# Designing a minibinder for AP complex subunit sigma

How can a small protein cover an oily surface while satisfying the charges in and around it? This site on the eukaryotic AP complex subunit sigma mixes phenylalanine, leucine and valine with acidic and basic side chains. Shielding nonpolar groups from water is generally favorable, whereas burying a charge without a partner is costly.

Target sequence: MIRFILLQNRQGKTRLAKYYVPLEDSEKHKVEGEVHRLVVNRDPKFTNFVEFRTHKVIYRRYAGLFFAICVDITDNELAYLECIHLFVEILDHFFSNVCELDLVFNFHKVYLILDEFILAGELQETSKKAIIERMGELEKLD

Starting minibinder, 65 residues: QRHYTPKEQREVFRELKRKLPDFSDDDIIDFLWFMGDNGIPFEVYKMSDEEFNAIVERFKREYLQ

The predicted pose of the binder on its target:
Amino acid sequence: MIRFILLQNRQGKTRLAKYYVPLEDSEKHKVEGEVHRLVVNRDPKFTNFVEFRTHKVIYRRYAGLFFAICVDITDNELAYLECIHLFVEILDHFFSNVCELDLVFNFHKVYLILDEFILAGELQETSKKAIIERMGELEKLD
Amino acid sequence: QRHYTPKEQREVFRELKRKLPDFSDDDIIDFLWFMGDNGIPFEVYKMSDEEFNAIVERFKREYLQ
């Protein structure tokens, strides 16, 4: 199961955080700092997953940010790497070559897209077409 | 949920650079994230100088501490 998702810049500032397990705020700050240190300077030749405490973190760099997903140690890393890739592809669809300014001005849509993928720490929708259609429906309800 | 066009995004960014000449581009992006996290509208041109300065001082106090 997915325990949390982080979107961090190179300096370790958290831009987006979604926690699917209860953590106190002080522990969230510790977790965010530890994940940053694990991924920010990691050699690009190494795999895009690393042990984190009793779990593992799957990550990718895109749009000047680090996308990190914490999952159970027994989970399939390739499924979550594809999940990050799909999320990035959807962002590129909506923002035409997404950059950090697009994300900050539209962070509410970023959270809505994320919630289409994941419900209660489980992958839910993995179809790009379905998520794009769902986002279009949600915008009509405004 | 106001939609911001690319032109509006650039105008807000430029206005912030003008108002905060000592901030780097990264500081401006951090400030935008702070505004978003606190529900502050990005249309800084609609703010009085007093409103804007209060937000900047809150940012410095909360974000840089």

All structures and changes in binding here are computed, not measured. Each trial alters the binder and is compared with the template, meaning the best design so far.

## Trial 1: Leu32Ile

Q: What happens when Leu32 in helix 2 becomes its isomer, isoleucine?

A: The predicted effect is negative, so leucine stays. Leu32 rests against the target's Val104 and Phe105, whereas the variant cannot be placed reliably on the target. Branching nearer the backbone may spoil the fit or strain the helix.

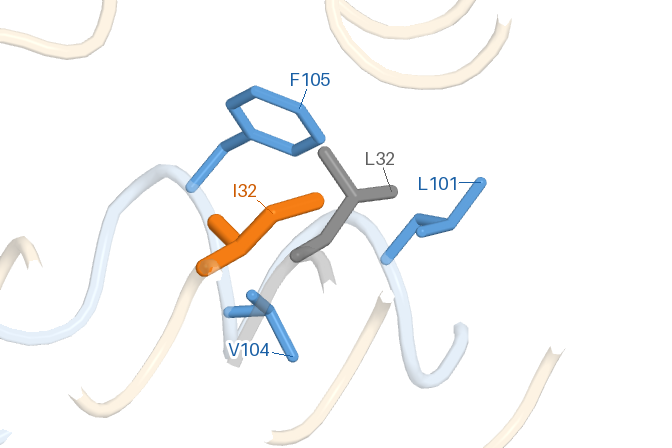
Leu32Ile, with the old side chain in gray, the new one in orange, and target residues Leu101, Val104 and Phe105 in blue. Here and below, any dashes link polar atoms that lie close in one sampled model; the description keeps to bonds found in a majority of the models.

## Trial 2: Arg2Tyr

Q: How does tyrosine fare in place of Arg2 in the N-terminal loop?

A: It is predicted to be tolerated, with no advantage, and is not adopted. Arginine has no lasting contact, and tyrosine only grazes the target's His108.

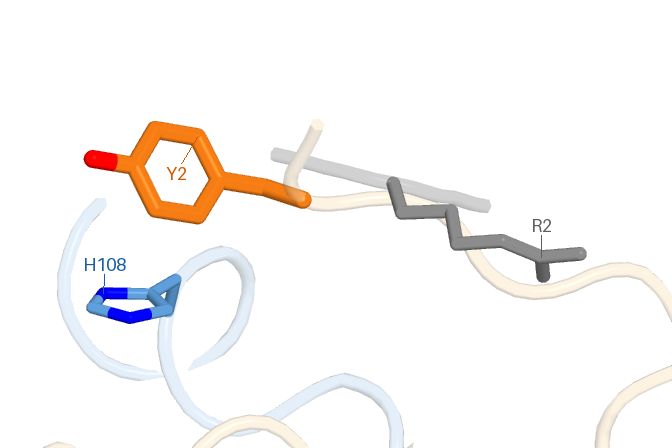
Arg2Tyr beside the target's His108.

## Trial 3: Gln1Leu

Q: What follows from making the first residue a nonpolar leucine?

A: Predicted binding is about the same, and the template stands. Leucine keeps glutamine's contact with the target's His108, reaches Leu112 and Asp142, and hydrogen-bonds to Asp142 through its backbone. Extra contacts may count for little at a mobile chain end.

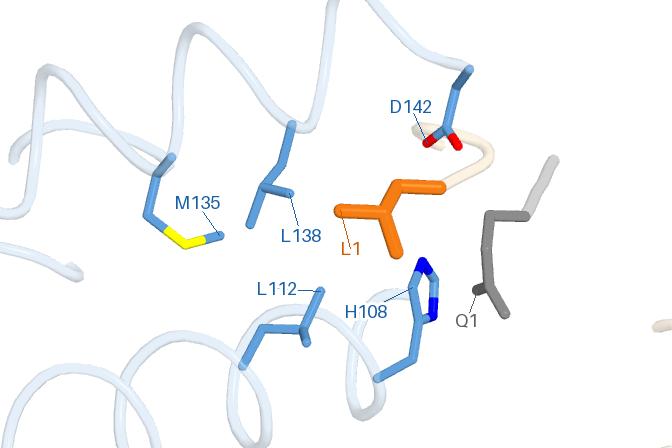
Gln1Leu with target residues including His108, Leu112 and Asp142.

## Trial 4: Asp30Tyr + Gly36Phe

Q: What is the effect of placing two aromatic rings on helix 2?

A: The pair brings a predicted loss and is dropped. In the template, Asp30 forms a salt bridge with the target's Arg15, and Gly36 scarcely reaches the target's Phe107. The variant has no dependable modelled position, so the missing charge and the added bulk are both possible causes.

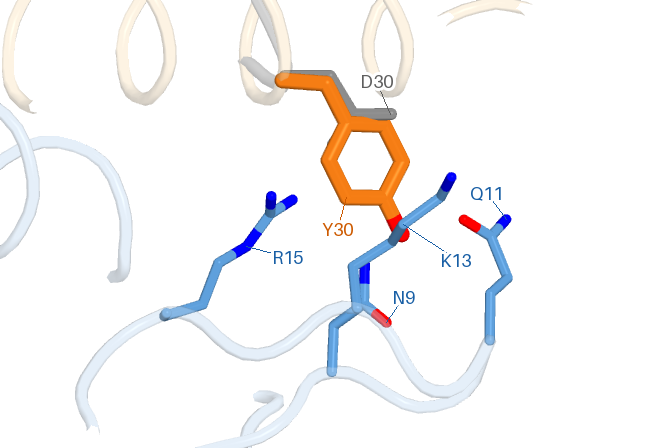
Asp30Tyr laid onto the template's pose, near the target's Lys13 and Arg15.

## Trial 5: Ile29Met

Q: How does methionine compare with Ile29 in helix 2?

A: It is predicted to boost binding and enters the template. Isoleucine touches the target's Glu100, while methionine lies against both Glu100 and Leu101. Its longer, flexible chain probably reaches nonpolar surface that the branched one misses.

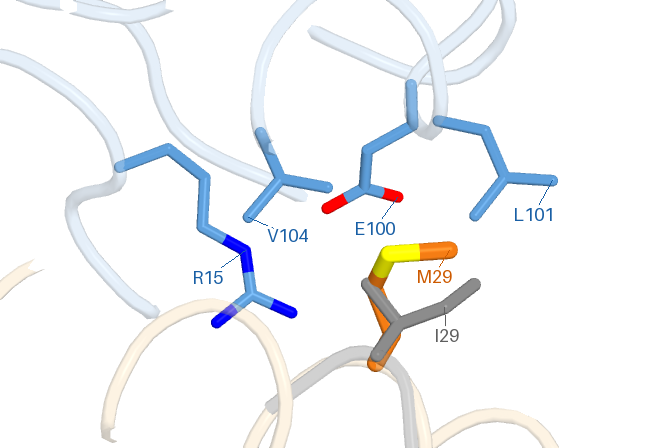
Ile29Met with the target's Glu100, Leu101 and Val104.

## Trial 6: Asp30Trp + Gly36Phe

Q: What if helix 2 takes tryptophan at position 30 and phenylalanine at 36?

A: A large loss is predicted, and neither is kept. Asp30 in this template pairs with the target's Lys13 and Arg15, salt bridges that tryptophan cannot make. No trustworthy arrangement emerges for the variant. Because Gly36Phe is again present, the blame cannot be assigned to position 30 alone.

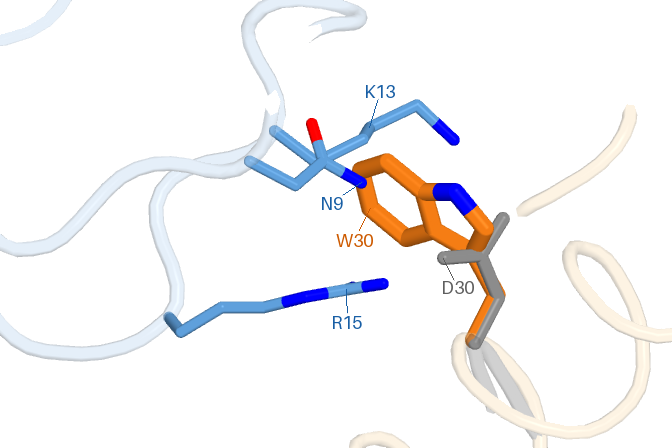
Asp30Trp superimposed on the template's pose, with the target's Asn9, Lys13 and Arg15.

## Trial 7: Gln9Asp + Asp30Glu

Q: What comes of adding an acid to helix 1 and lengthening one on helix 2?

A: The combination is predicted to be very damaging and is discarded. The template's Gln9 lies against the target's Phe105, and Asp30 bridges to the target's Lys13 and Arg15; the variant's placement is uncertain. Asp9 might be repelled by the target's nearby Asp102, or Glu30 might overshoot its partners.

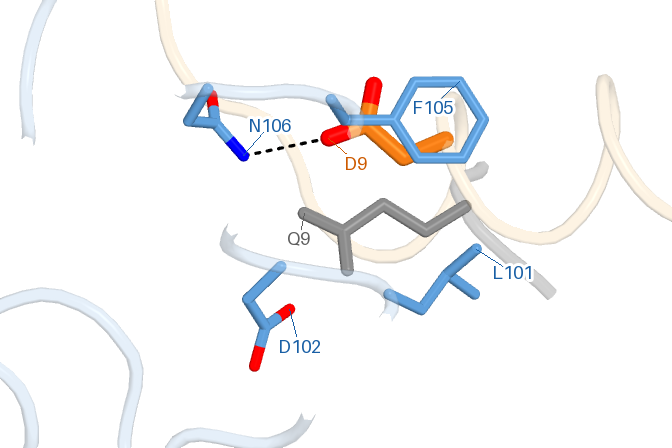
Gln9Asp among the target's Leu101, Asp102, Phe105 and Asn106.

## Trial 8: Met29His + Phe42Met

Q: How does the design respond to histidine at 29 in helix 2 and methionine at loop position 42?

A: Predicted binding falls sharply, so the template is retained. Met29 covers the target's Glu100 and Leu101, and Phe42 meets the target's Phe105. The variant finds no convincing position. A more polar residue at 29 or the loss of the ring at 42 could weaken the hydrophobic contact.

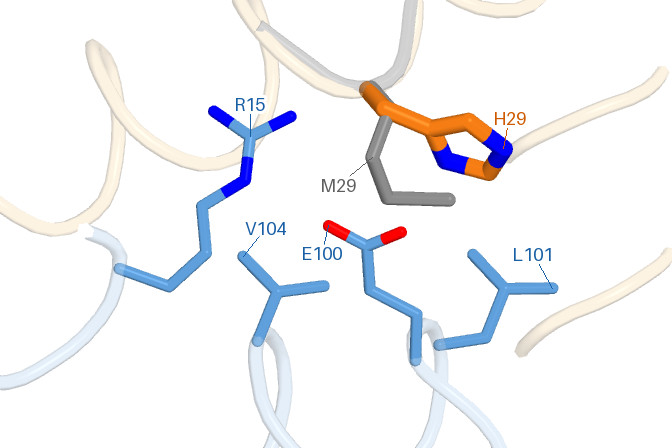
Met29His overlaid on the template's pose, beside the target's Glu100 and Leu101.

## Trial 9: Gln9Lys

Q: What does a positive charge do at position 9 in helix 1?

A: The predicted effect is neutral, and glutamine stays. Lysine preserves the contact with the target's Phe105, adds Leu101 and forms a salt bridge with Asp102. The cost of stripping water from the charges may offset their attraction.

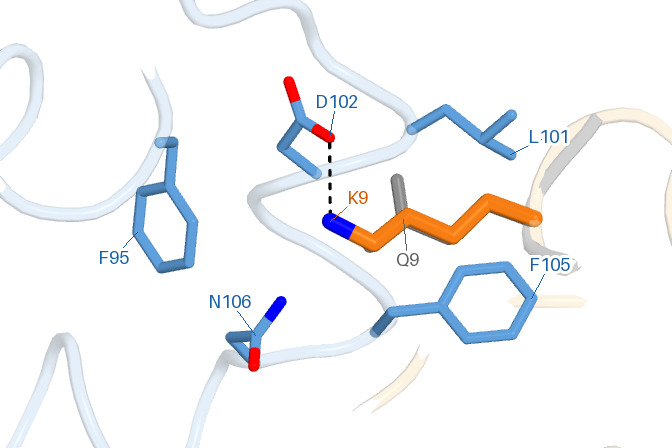
Gln9Lys with the target's Leu101, Asp102 and Phe105.

## Trial 10: Pro6Lys + Gly36Ala

Q: What results from lysine at 6 in helix 1 together with alanine at 36 in helix 2?

A: This is a predicted gain, and both substitutions are carried forward. Pro6 has no stable partner, but Lys6 forms a salt bridge with the target's Asp102, leans on Ser96 and hydrogen-bonds to the backbone of Phe95 and Ser96. Ala36 settles against the target's Phe107, which glycine only brushes.

Elsewhere, the binder's Gln9 gains a hydrogen bond to the target's Asp102, while the binder's Trp33 loses touch with Phe107. Lysine's polar network and alanine's small, helix-favoring methyl group are both plausible contributors, but neither is tested alone.

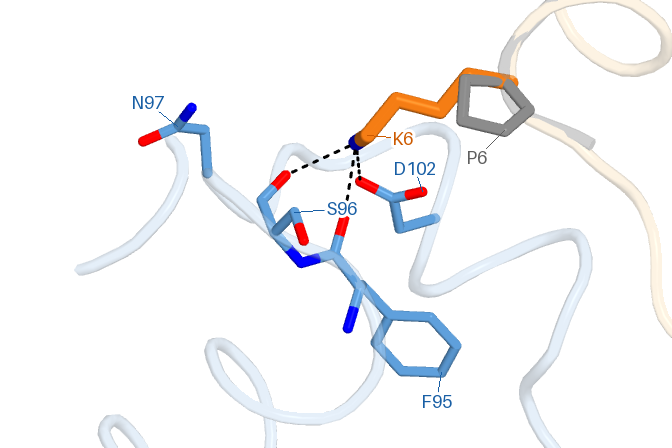
Pro6Lys with the target's Phe95, Ser96, Asn97 and Asp102.

## Trial 11: Met29Tyr + Trp33Gln

Q: What happens when helix 2 gains an aromatic side chain at 29 and gives one up at 33?

A: The predicted effect is strongly negative, and the pair is rejected. Trp33 spans the target's Arg15, Glu100, Leu103 and Val104 and hydrogen-bonds to Glu100, whereas glutamine merely skims Thr14, Arg15 and Val104. Tyr29 keeps methionine's partners. Among other shifts, the binder's Leu32 parts from the target's Val104. Losing the broad indole ring is the likeliest cause, though tyrosine may contribute.

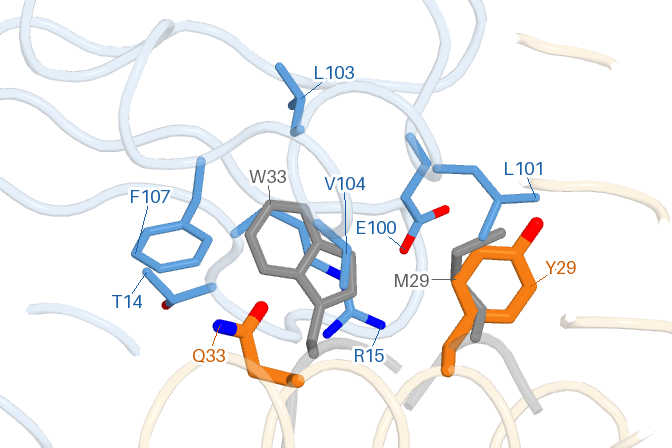
Met29Tyr + Trp33Gln with target residues including Arg15, Glu100, Leu101, Leu103 and Val104.

## Trial 12: Gln9Lys

Q: How does lysine at position 9 behave now that Lys6 is present?

A: Again it is predicted to be tolerated without benefit, so Gln9 remains. Both side chains touch the target's Leu101 and Phe105, and a salt bridge replaces glutamine's hydrogen bond to Asp102. The binder's Lys6 also adjusts its contacts with the target's loop. These exchanges appear roughly even.

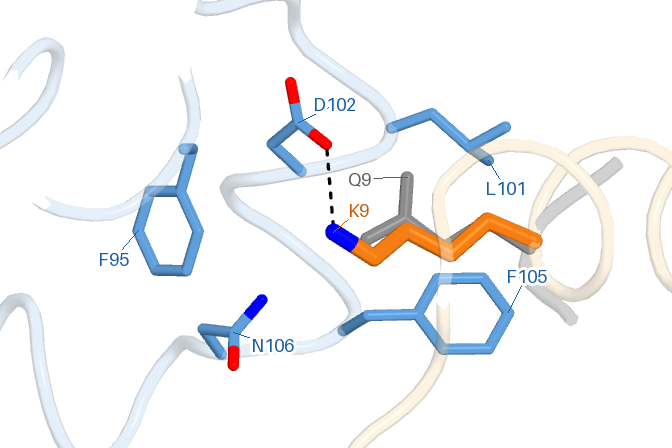
Gln9Lys near the target's Phe95, Leu101, Asp102 and Phe105.

## Trial 13: Ala36Ile + Tyr63Arg

Q: What follows from isoleucine at 36 in helix 2 and arginine at 63 in helix 3?

A: They are predicted to diminish binding greatly and are not retained. Ile36 touches the target's Val104 as well as alanine's partner, Phe107. Arg63 loses tyrosine's faint contact with the target's Lys13. These contacts do not explain so large a loss, although crowding at 36 or repulsion between Arg63 and the target's basic residues might.

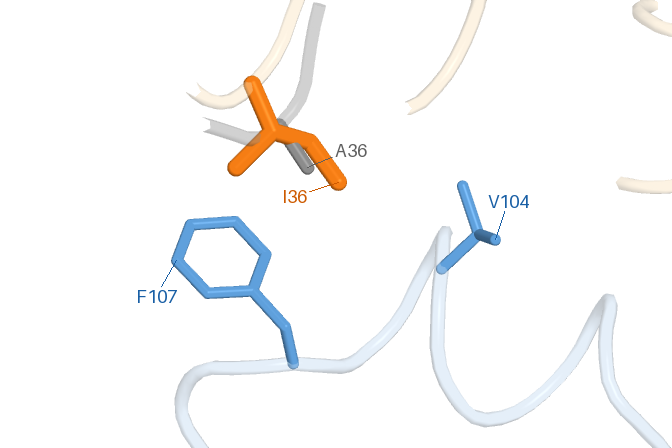
Ala36Ile beside the target's Val104 and Phe107.

## Trial 14: Tyr4Phe

Q: What is the effect of removing the hydroxyl from Tyr4 in the N-terminal loop?

A: Little change is predicted, and tyrosine is kept. Either ring sits against the target's Phe105, suggesting that the hydroxyl is dispensable. The binder's Lys6 stops leaning on the target's Ser96, and Gln9 loses its hydrogen bond to the target's Asp102, at no evident cost.

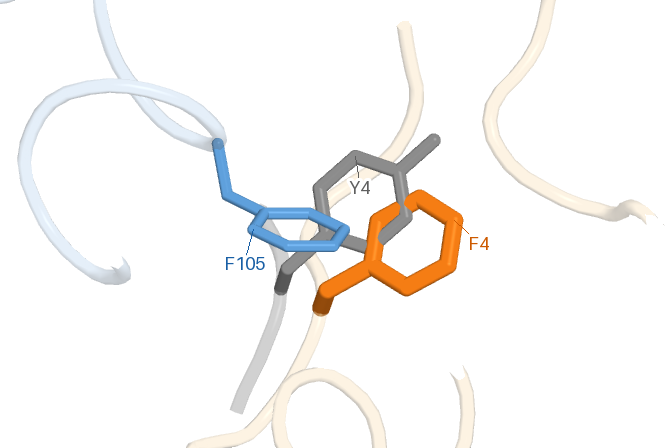
Tyr4Phe next to the target's Phe105.

## Trial 15: Gln1Pro + Val12Thr

Q: How do proline at the N-terminus and threonine at 12 in helix 1 fare together?

A: They are predicted to be advantageous, and both join the template. Position 1 still touches the target's His108, and position 12 the target's Phe105. Proline is more rigid than glutamine, and threonine is a polar near-match for valine, but the unchanged contacts neither explain the gain nor show which substitution matters.

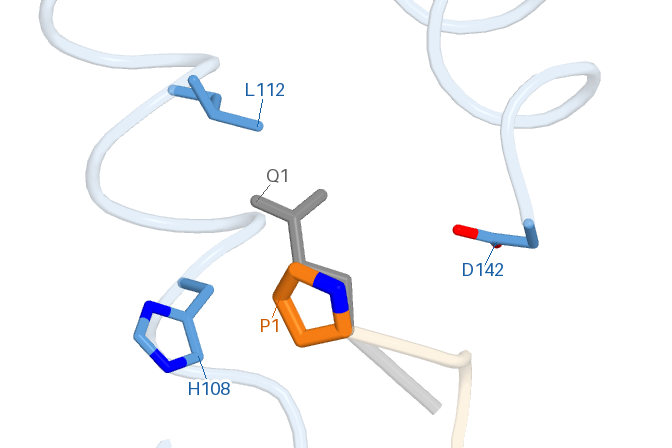
Gln1Pro with the target's His108, Leu112 and Asp142.

## Trial 16: Lys6Trp + Thr12Val

Q: What if helix 1 takes tryptophan at 6 and returns to valine at 12?

A: The predicted loss is large, and the template is unchanged. Tryptophan lies against the target's Cys99 and Leu101, giving up lysine's salt bridge to Asp102 and its hydrogen bonds to the backbone of Phe95, Ser96 and Asn97. Position 12 keeps its contact with the target's Phe105.

The binder also loses His3's contact with the target's Phe95 and the hydrogen bonds from Tyr4 and Gln9 to the target's Asn106 and Asp102, respectively. This suggests that Lys6 anchors the region, though the reversion at 12 may share responsibility.

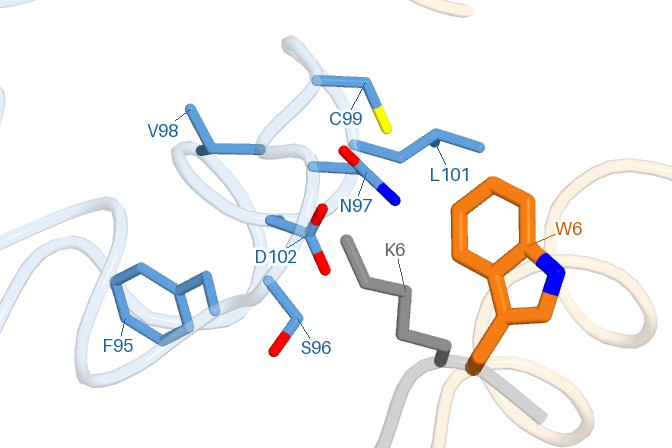
Lys6Trp with target residues including Phe95, Ser96, Cys99, Leu101 and Asp102.

## Trial 17: Glu51Arg

Q: What does reversing the charge at position 51 in helix 3 do?

A: It leaves predicted binding essentially level and is not taken up. Neither side chain holds a contact with the target, which probably accounts for the indifference.

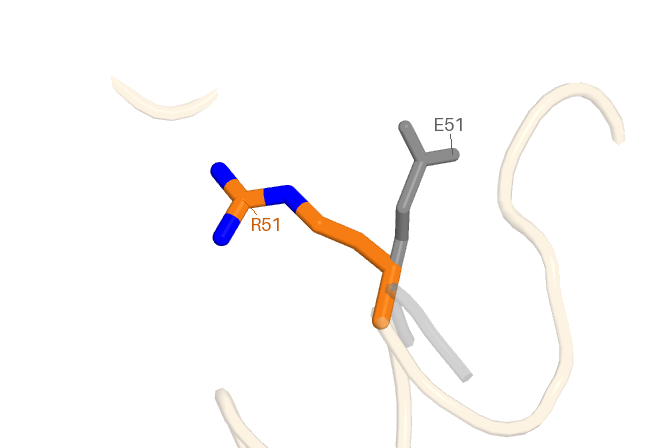
Glu51Arg, with no target residue near enough to be drawn.

## The final design

The best design is the template from trial 15, carrying Gln1Pro + Pro6Lys + Val12Thr + Ile29Met + Gly36Ala. Its predicted binding is far better than the starting design's, and its interface is modelled with confidence.

Final sequence: PRHYTKKEQRETFRELKRKLPDFSDDDIMDFLWFMADNGIPFEVYKMSDEEFNAIVERFKREYLQ

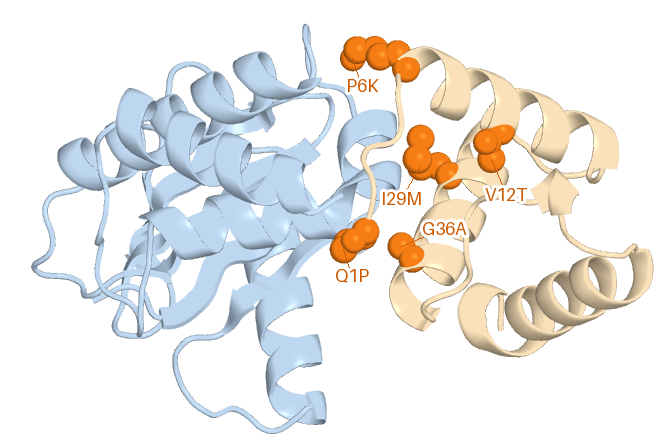
The whole final complex, with the target in pale blue, the binder in pale orange and the side chains that differ from the start as orange spheres.

## What this target wants from a binder

The predictions favor a closely fitted hydrophobic center. The binder's Tyr4, Gln9, Thr12, Leu32 and Phe42 surround the target's Phe105, while Phe13 and a flexible Met29 cover the target's Leu101. Trp33 supplies a broad ring against the target's Arg15, Leu103 and Val104, plus a hydrogen bond to Glu100. A small alanine at 36 meets the target's Phe107.

Around this center, the favored designs carry complementary charges: Lys6 for the target's Asp102 and nearby loop backbone, and Asp30 for the target's Lys13 and Arg15. The binder has some predicted freedom at positions 1, 2 and 51, and accepts phenylalanine at 4 or lysine at 9.

The predictions argue against isoleucine at 32. On the weaker evidence of paired substitutions, they also disfavor bulky residues at 36, aspartate at 9, histidine or tyrosine at 29, arginine at 63, and replacing Lys6, Asp30, Trp33 or Phe42. Added contacts alone do not ensure a predicted gain; size and charge also appear to need to suit the local surface.